User: Which surface does this 63-residue minibinder cover on its target, an ABM domain-containing protein from Actinomycetota?

Target: MAELQVIARHTIAEGKENETLALYPMLAEASRAEPGNVAFEVYQQVGDPRRVMIYERYASRDAFDAHRETPHFKELVLGQIVPRLADRVVESFDVAD

Starting binder: MTFRQVKRIAEYYLKKFGIKDGDDAQKLATIYFTIDFDNLGISEKDFRRLVVKETKKFLAAKQ

Backbone model:
Amino acid sequence: MAELQVIARHTIAEGKENETLALYPMLAEASRAEPGNVAFEVYQQVGDPRRVMIYERYASRDAFDAHRETPHFKELVLGQIVPRLADRVVESFDVAD
Amino acid sequence: MTFRQVKRIAEYYLKKFGIKDGDDAQKLATIYFTIDFDNLGISEKDFRRLVVKETKKFLAAKQ
Repeated sequence: MAELQVIARHTIAEGKENETLALYPMLAEASRAEPGNVAFEVYQQVGDPRRVMIYERYASRDAFDAHRETPHFKELVLGQIVPRLADRVVESFDVAD
Repeated sequence: MTFRQVKRIAEYYLKKFGIKDGDDAQKLATIYFTIDFDNLGISEKDFRRLVVKETKKFLAAKQ
């Protein structure tokens, strides 16, 4: 069963940087606590405070599906982060075991 | 639907319904993105219909 790598790229809406950036540590902590999460790492682009990349790794696609059903995904991602973004792109990649 | 499609439509309807309060706009934006999240493969036509329905429901609840 292949692990799933996920890359989420966020462009924070202009003027929303500080309030949005404050949410990522909470999201990361909650996501790392999920049984199927292998990694959840948040990076800010050097020289562009509005650009954030999230590197995620899950034990399986089912584990990623479970991540999307968590209260913290719905409350923090859909309820707080996403409304403050100018753009969001999410890509997933099966990783050979 | 893509993030940009949902965002464009959300901004249109927030403006169309005259939503000026920041907390209301955030609550409604969350509702709109949740519609798309819960309804994989939804057409733009059906998405717009649900957006209008949920916006009217939200406004009615505020009295």

Advisor: The modelled site spans a helical stretch, a strand and nearby loops. Every structure and outcome here comes from prediction, with no experimental confirmation. Each round mutates the parent sequence, meaning the best binder so far.

User: The starting binder has no reliable placement, so its Thr30 has no contacts to describe. If T30G were the only difference, would binding remain the same?

Advisor: No, predicted binding would rise greatly, and T30G enters the parent sequence. Gly30, in helix 2, just grazes target Leu78, Gly79 and Pro83. Losing the side chain probably lets the helix settle close to the target.

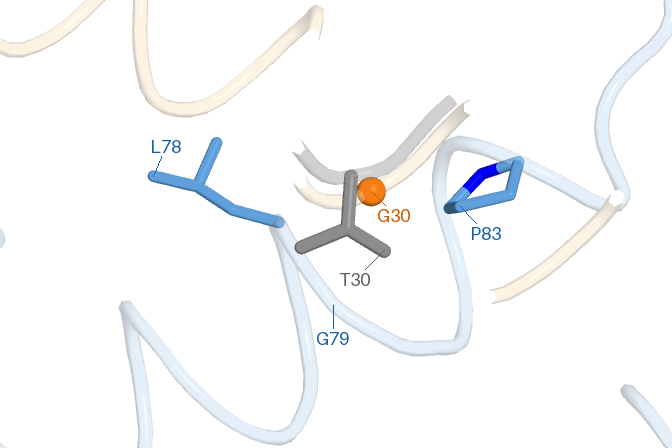
T30G near target Leu78, Gly79 and Pro83, with the old residue gray, the new one orange and the target blue. Here and below, any dashes link polar atoms that lie close in one sampled model; a bond that most other predictions lack is treated as absent in the text.

User: Binder Gln26 lies against target Arg84 and hydrogen-bonds to it. True or false: Q26I strengthens binding.

Advisor: True, predicted binding improves, and Q26I is kept. Ile26 rests on target Pro83 and Arg84, suggesting that nonpolar contact with the proline ring and arginine stalk outweighs the hydrogen bond.

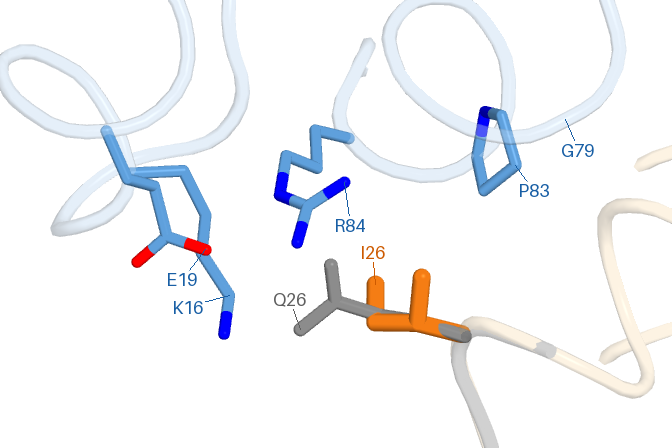
Q26I with target Pro83, Arg84 and their neighbors.

User: Binder Phe3, in helix 1, nestles against target Val82, Leu85, Ala86, Asp87 and Arg88. Does F3Y tend to improve or spoil binding?

Advisor: It spoils predicted binding badly. Tyr3 keeps most contacts but hydrogen-bonds to the backbone of target Leu85 instead of packing there. The hydroxyl may be costly to bury.

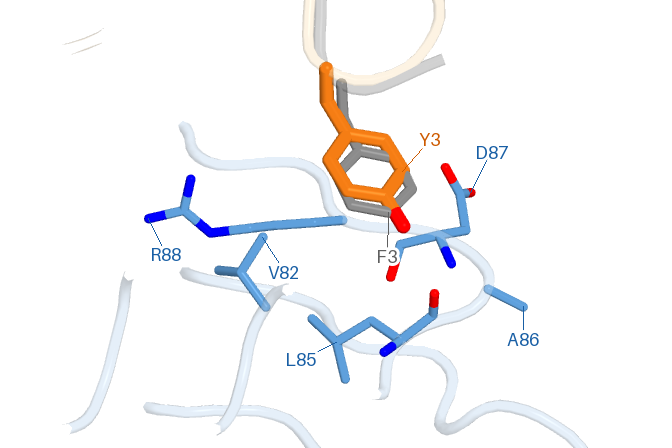
F3Y with target Val82 and Leu85 through Arg88.

User: Binder Ile26 covers target Pro83 and Arg84. Is the I26R variant a poorer binder than the parent sequence?

Advisor: Yes, it is predicted to be poorer. Arg26 touches target Pro83 and hydrogen-bonds to the Gly79 backbone, but it sits near target Arg84, where like charges probably repel.

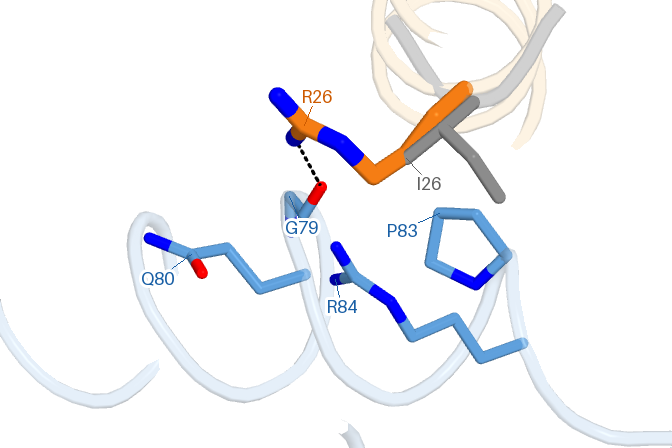
I26R with target Gly79, Gln80, Pro83 and Arg84.

User: Binder Phe37, in helix 2, contacts target Arg68, Phe73 and Leu78. Before I order F37H, does it hurt binding?

Advisor: No, it is predicted to help, and it joins the parent sequence. His37 keeps those partners and hydrogen-bonds to the backbone and side chain of target Arg68. A flat ring with polar nitrogens seems to serve both roles.

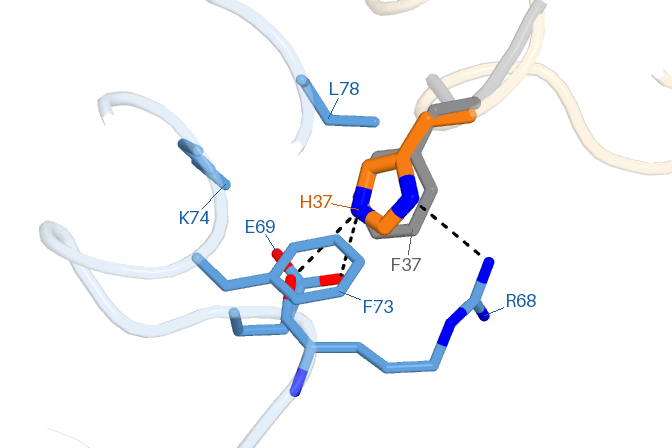
F37H with target Arg68, Phe73 and Leu78.

User: If H37I alone replaced that ring and its bonds to target Arg68, would binding stay the same?

Advisor: No, modelled binding would drop sharply. Ile37 still meets target Arg68 and Phe73, but loses Leu78 and the hydrogen bonds. The branched side chain likely lacks both the reach and the polarity favored here.

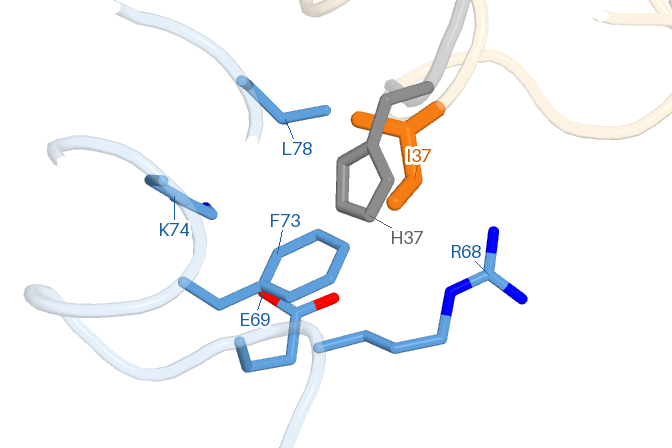
H37I with target Arg68, Phe73 and Leu78.

User: Binder Gly30 only brushes target Leu78, Gly79 and Pro83. True or false: G30A strengthens binding.

Advisor: False; predicted binding is far weaker. As with threonine here, the binder has no dependable placement. Alanine usually suits helices better than glycine, but even a methyl group apparently crowds this spot.

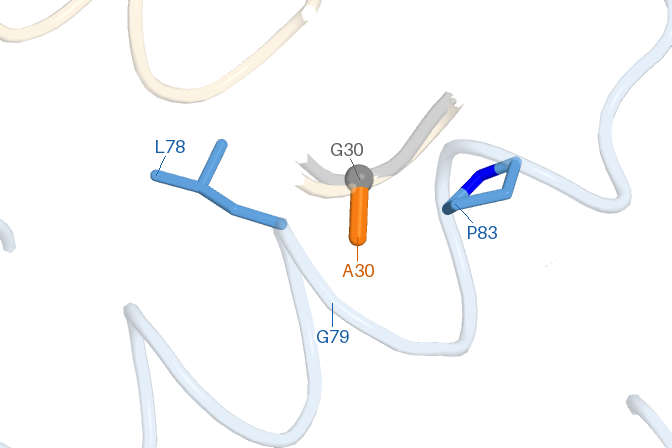
G30A laid onto the parent sequence's pose, beside target Leu78, Gly79 and Pro83.

User: Binder Arg4 forms a salt bridge with target Asp87. Does R4S improve or spoil binding?

Advisor: Seemingly neither, in the predictions, so Arg4 stays. Ser4 hardly reaches target Asp87, which suggests that the bridge contributes little.

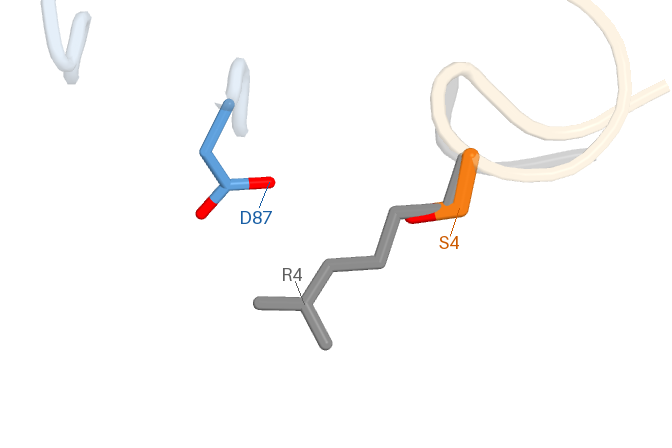
R4S beside target Asp87.

User: Binder Lys7 hydrogen-bonds to the target's Leu85 backbone and leans on Ala86. Is the K7Q variant a poorer binder?

Advisor: Yes, its computed binding is weaker. Gln7 keeps the hydrogen bond but loses target Ala86, so lysine's longer carbon chain may supply useful packing.

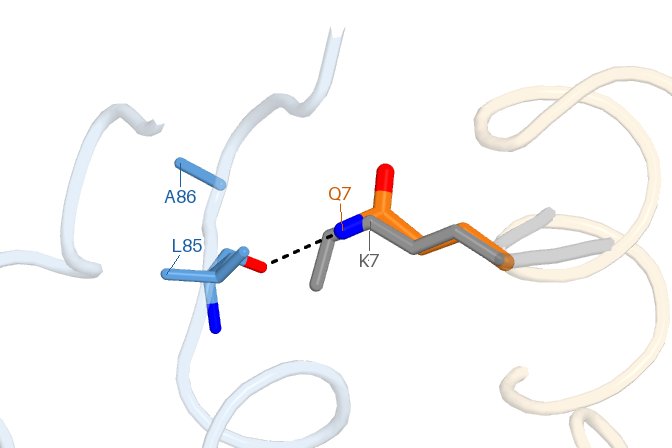
K7Q with target Leu85 and Ala86.

User: Binder Ala29, in helix 2, touches target Pro83. Before A29R goes on the order sheet, does it hurt binding?

Advisor: No, it helps predicted binding and is carried forward. Arg29 still touches target Pro83, while binder Asp21, in a loop, gains a salt bridge with target Lys16. The benefit may therefore be indirect.

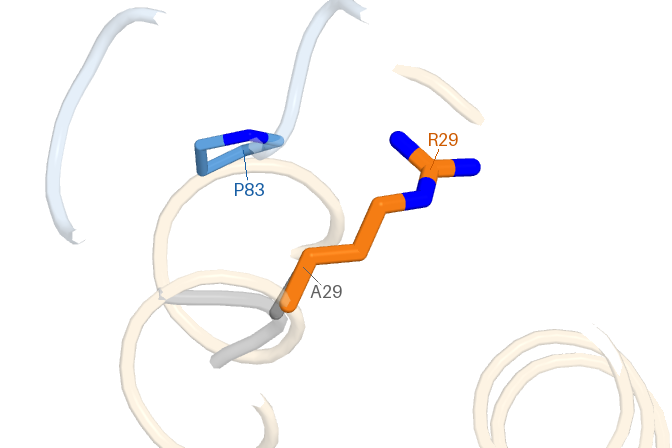
A29R beside target Pro83.

User: Binder Phe3 sits against target Val82 and Leu85 through Arg88. How does binding shift, if at all, with F3H?

Advisor: It shifts far downward in the prediction. His3 retains target Leu85, Asp87 and Arg88 but loses Val82 and Ala86. The smaller, more polar ring probably fills the site poorly.

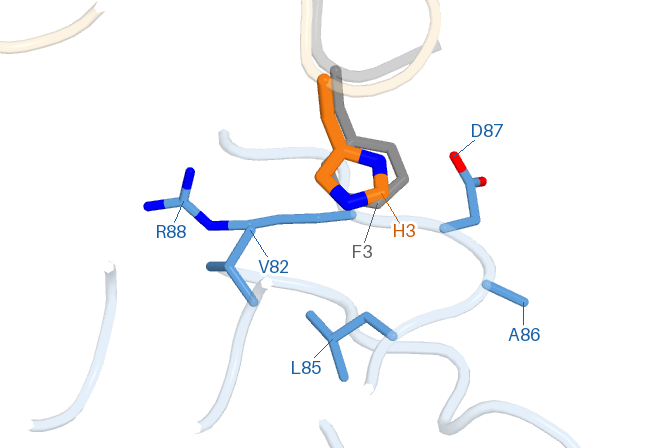
F3H with target Val82 and Leu85 through Arg88.

User: Binder Leu50, in helix 3, makes no consistent contact with the target. With L50K as the only change, would binding remain the same?

Advisor: Yes, predicted binding would be about the same, and the parent sequence keeps Leu50. Lys50 finds no lasting partner on the target either, consistent with a position outside the interface.

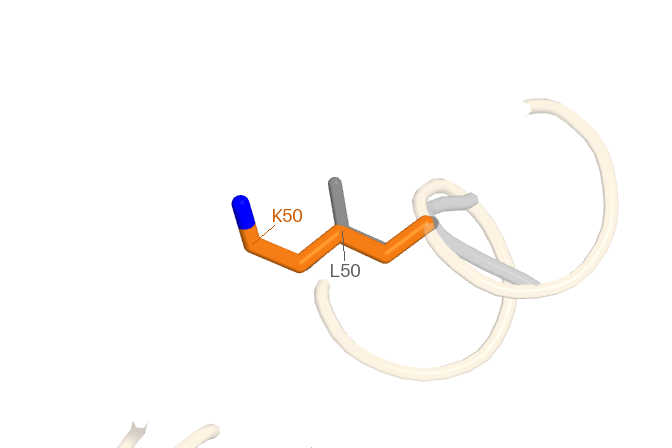
L50K, with no target residue near enough to draw.

User: F3S removes the binder ring that spans target Val82 and Leu85 through Arg88. True or false: it strengthens binding.

Advisor: False; computed binding gets much weaker. Ser3 touches and hydrogen-bonds to target Arg88 alone, which apparently cannot replace the ring's broad contact.

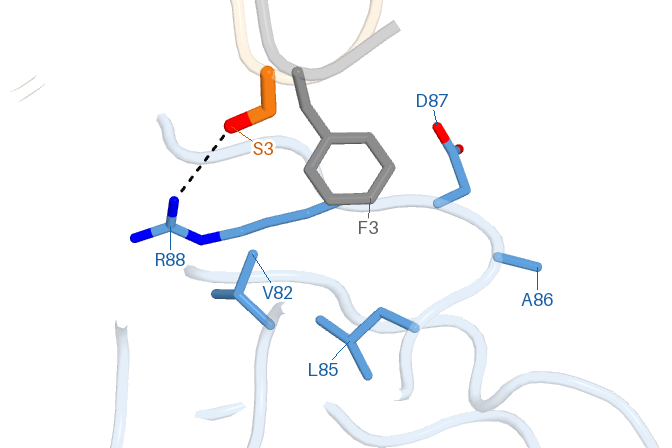
F3S with target Val82 and Leu85 through Arg88.

User: Does F3I, at that same patch of the target, tend to improve or spoil binding?

Advisor: It is predicted to spoil it severely. No trustworthy arrangement emerges, so contacts cannot explain the loss, though hydrophobicity alone seems insufficient.

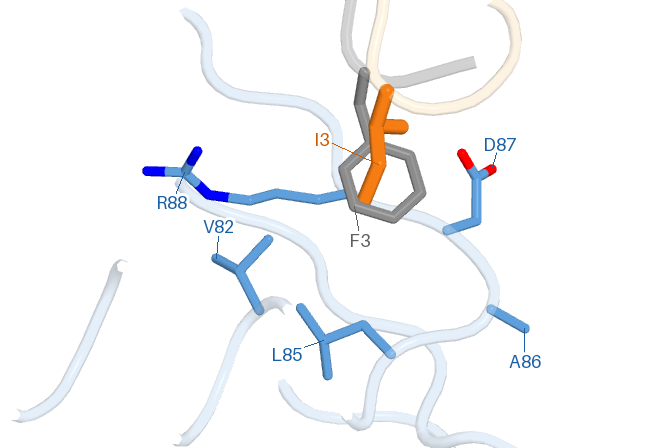
F3I with target Val82 and Leu85 through Arg88.

User: F3A swaps the ring on that patch for a methyl group. Is this variant a poorer binder than the parent sequence?

Advisor: Yes, far poorer by prediction. Ala3 reaches only target Arg88, presumably leaving the rest of the patch uncovered.

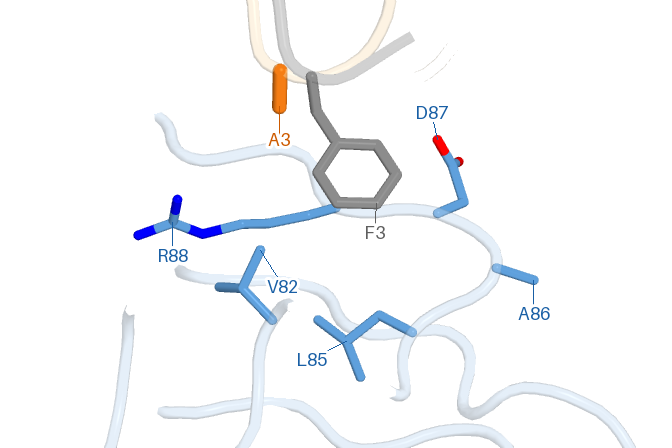
F3A with target Val82 and Leu85 through Arg88.

User: Binder Arg4 pairs with target Asp87. Before I order R4L, does it hurt binding?

Advisor: No, it is predicted to be essentially neutral, and Arg4 remains. Leu4 lies against target Asp87, again suggesting that the charge pair is dispensable.

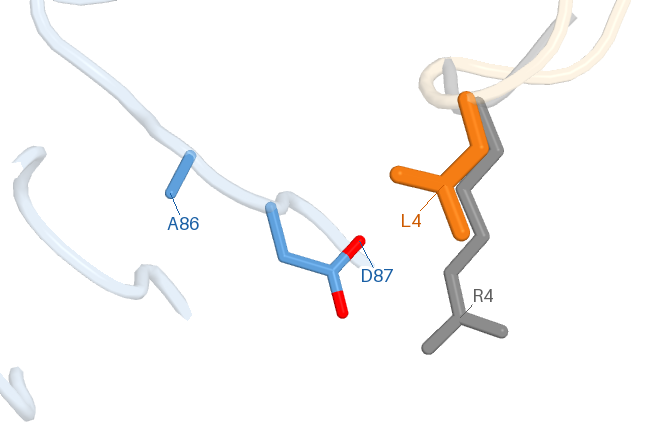
R4L with target Ala86 and Asp87.

User: How does binding shift with F3V, given binder Phe3's contacts with target Val82 and Leu85 through Arg88?

Advisor: Predicted binding shifts steeply downward. The variant cannot be placed with confidence; valine is plausibly too short and branched to stand in for a flat ring.

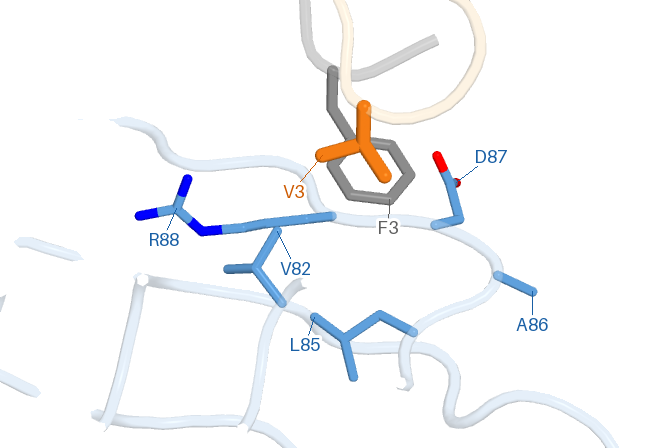
F3V with target Val82 and Leu85 through Arg88.

User: Binder Arg29 rests on target Pro83. Can you tell me how binding shifts, if at all, with R29E?

Advisor: It is expected to shift downward. Glu29 still touches target Pro83, but binder Asp21 loses its salt bridge to target Lys16. Binder Lys7 gains a hydrogen bond to the target's Pro83 backbone, and binder His37 gains bonds to target Arg68 and Glu69, apparently without making up the loss.

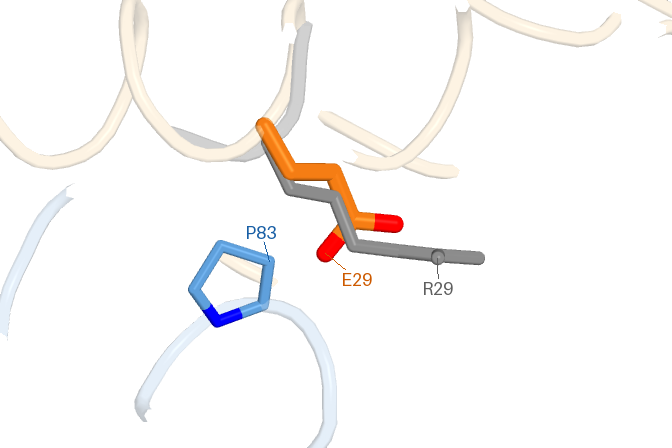
R29E beside target Pro83.

User: Which design ranks best, and what does this target want from a binder?

Advisor: The best carries Q26I+A29R+T30G+F37H. It is predicted to bind far better than the start, with a confidently modelled interface.

Final binder: MTFRQVKRIAEYYLKKFGIKDGDDAIKLRGIYFTIDHDNLGISEKDFRRLVVKETKKFLAAKQ

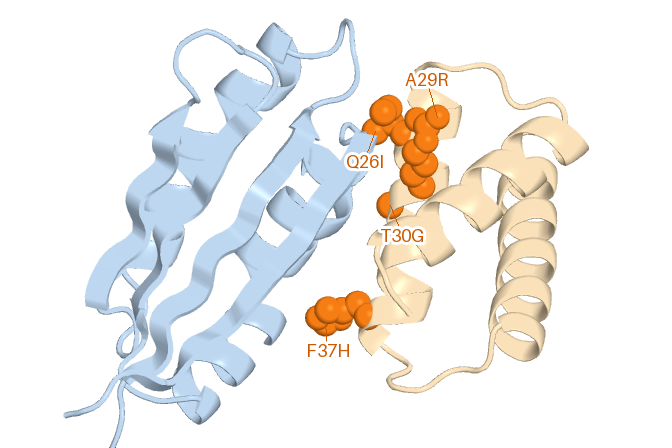
The final complex, with the target pale blue, the binder pale orange and side chains that differ from the start as orange spheres.

Advisor: On binder helix 1, the predictions favor Phe3, a nonpolar aromatic ring spread over target Val82 and Leu85 through Arg88. Every replacement tried fares far worse. Lys7, against target Ala86, is preferred to glutamine.

On helix 2, they favor nonpolar Ile26 against target Pro83 and Arg84, and glycine at position 30, where space appears tight. Binder His37 offers a ring that packs against target Phe73 and Leu78 while hydrogen-bonding to the Arg68 backbone. Binder Arg29 beats alanine and glutamate, perhaps by supporting the bridge from binder Asp21 to target Lys16. Binder Phe33 contacts target Val82, though no mutation tests it, and binder positions 4 and 50 tolerate the changes tried.

The predictions argue against replacing Phe3, adding a side chain at 30, using isoleucine at 37, or placing positive charge at 26 or negative charge at 29. Extra hydrogen bonds seem to help only when the packing survives, and even then they guarantee nothing.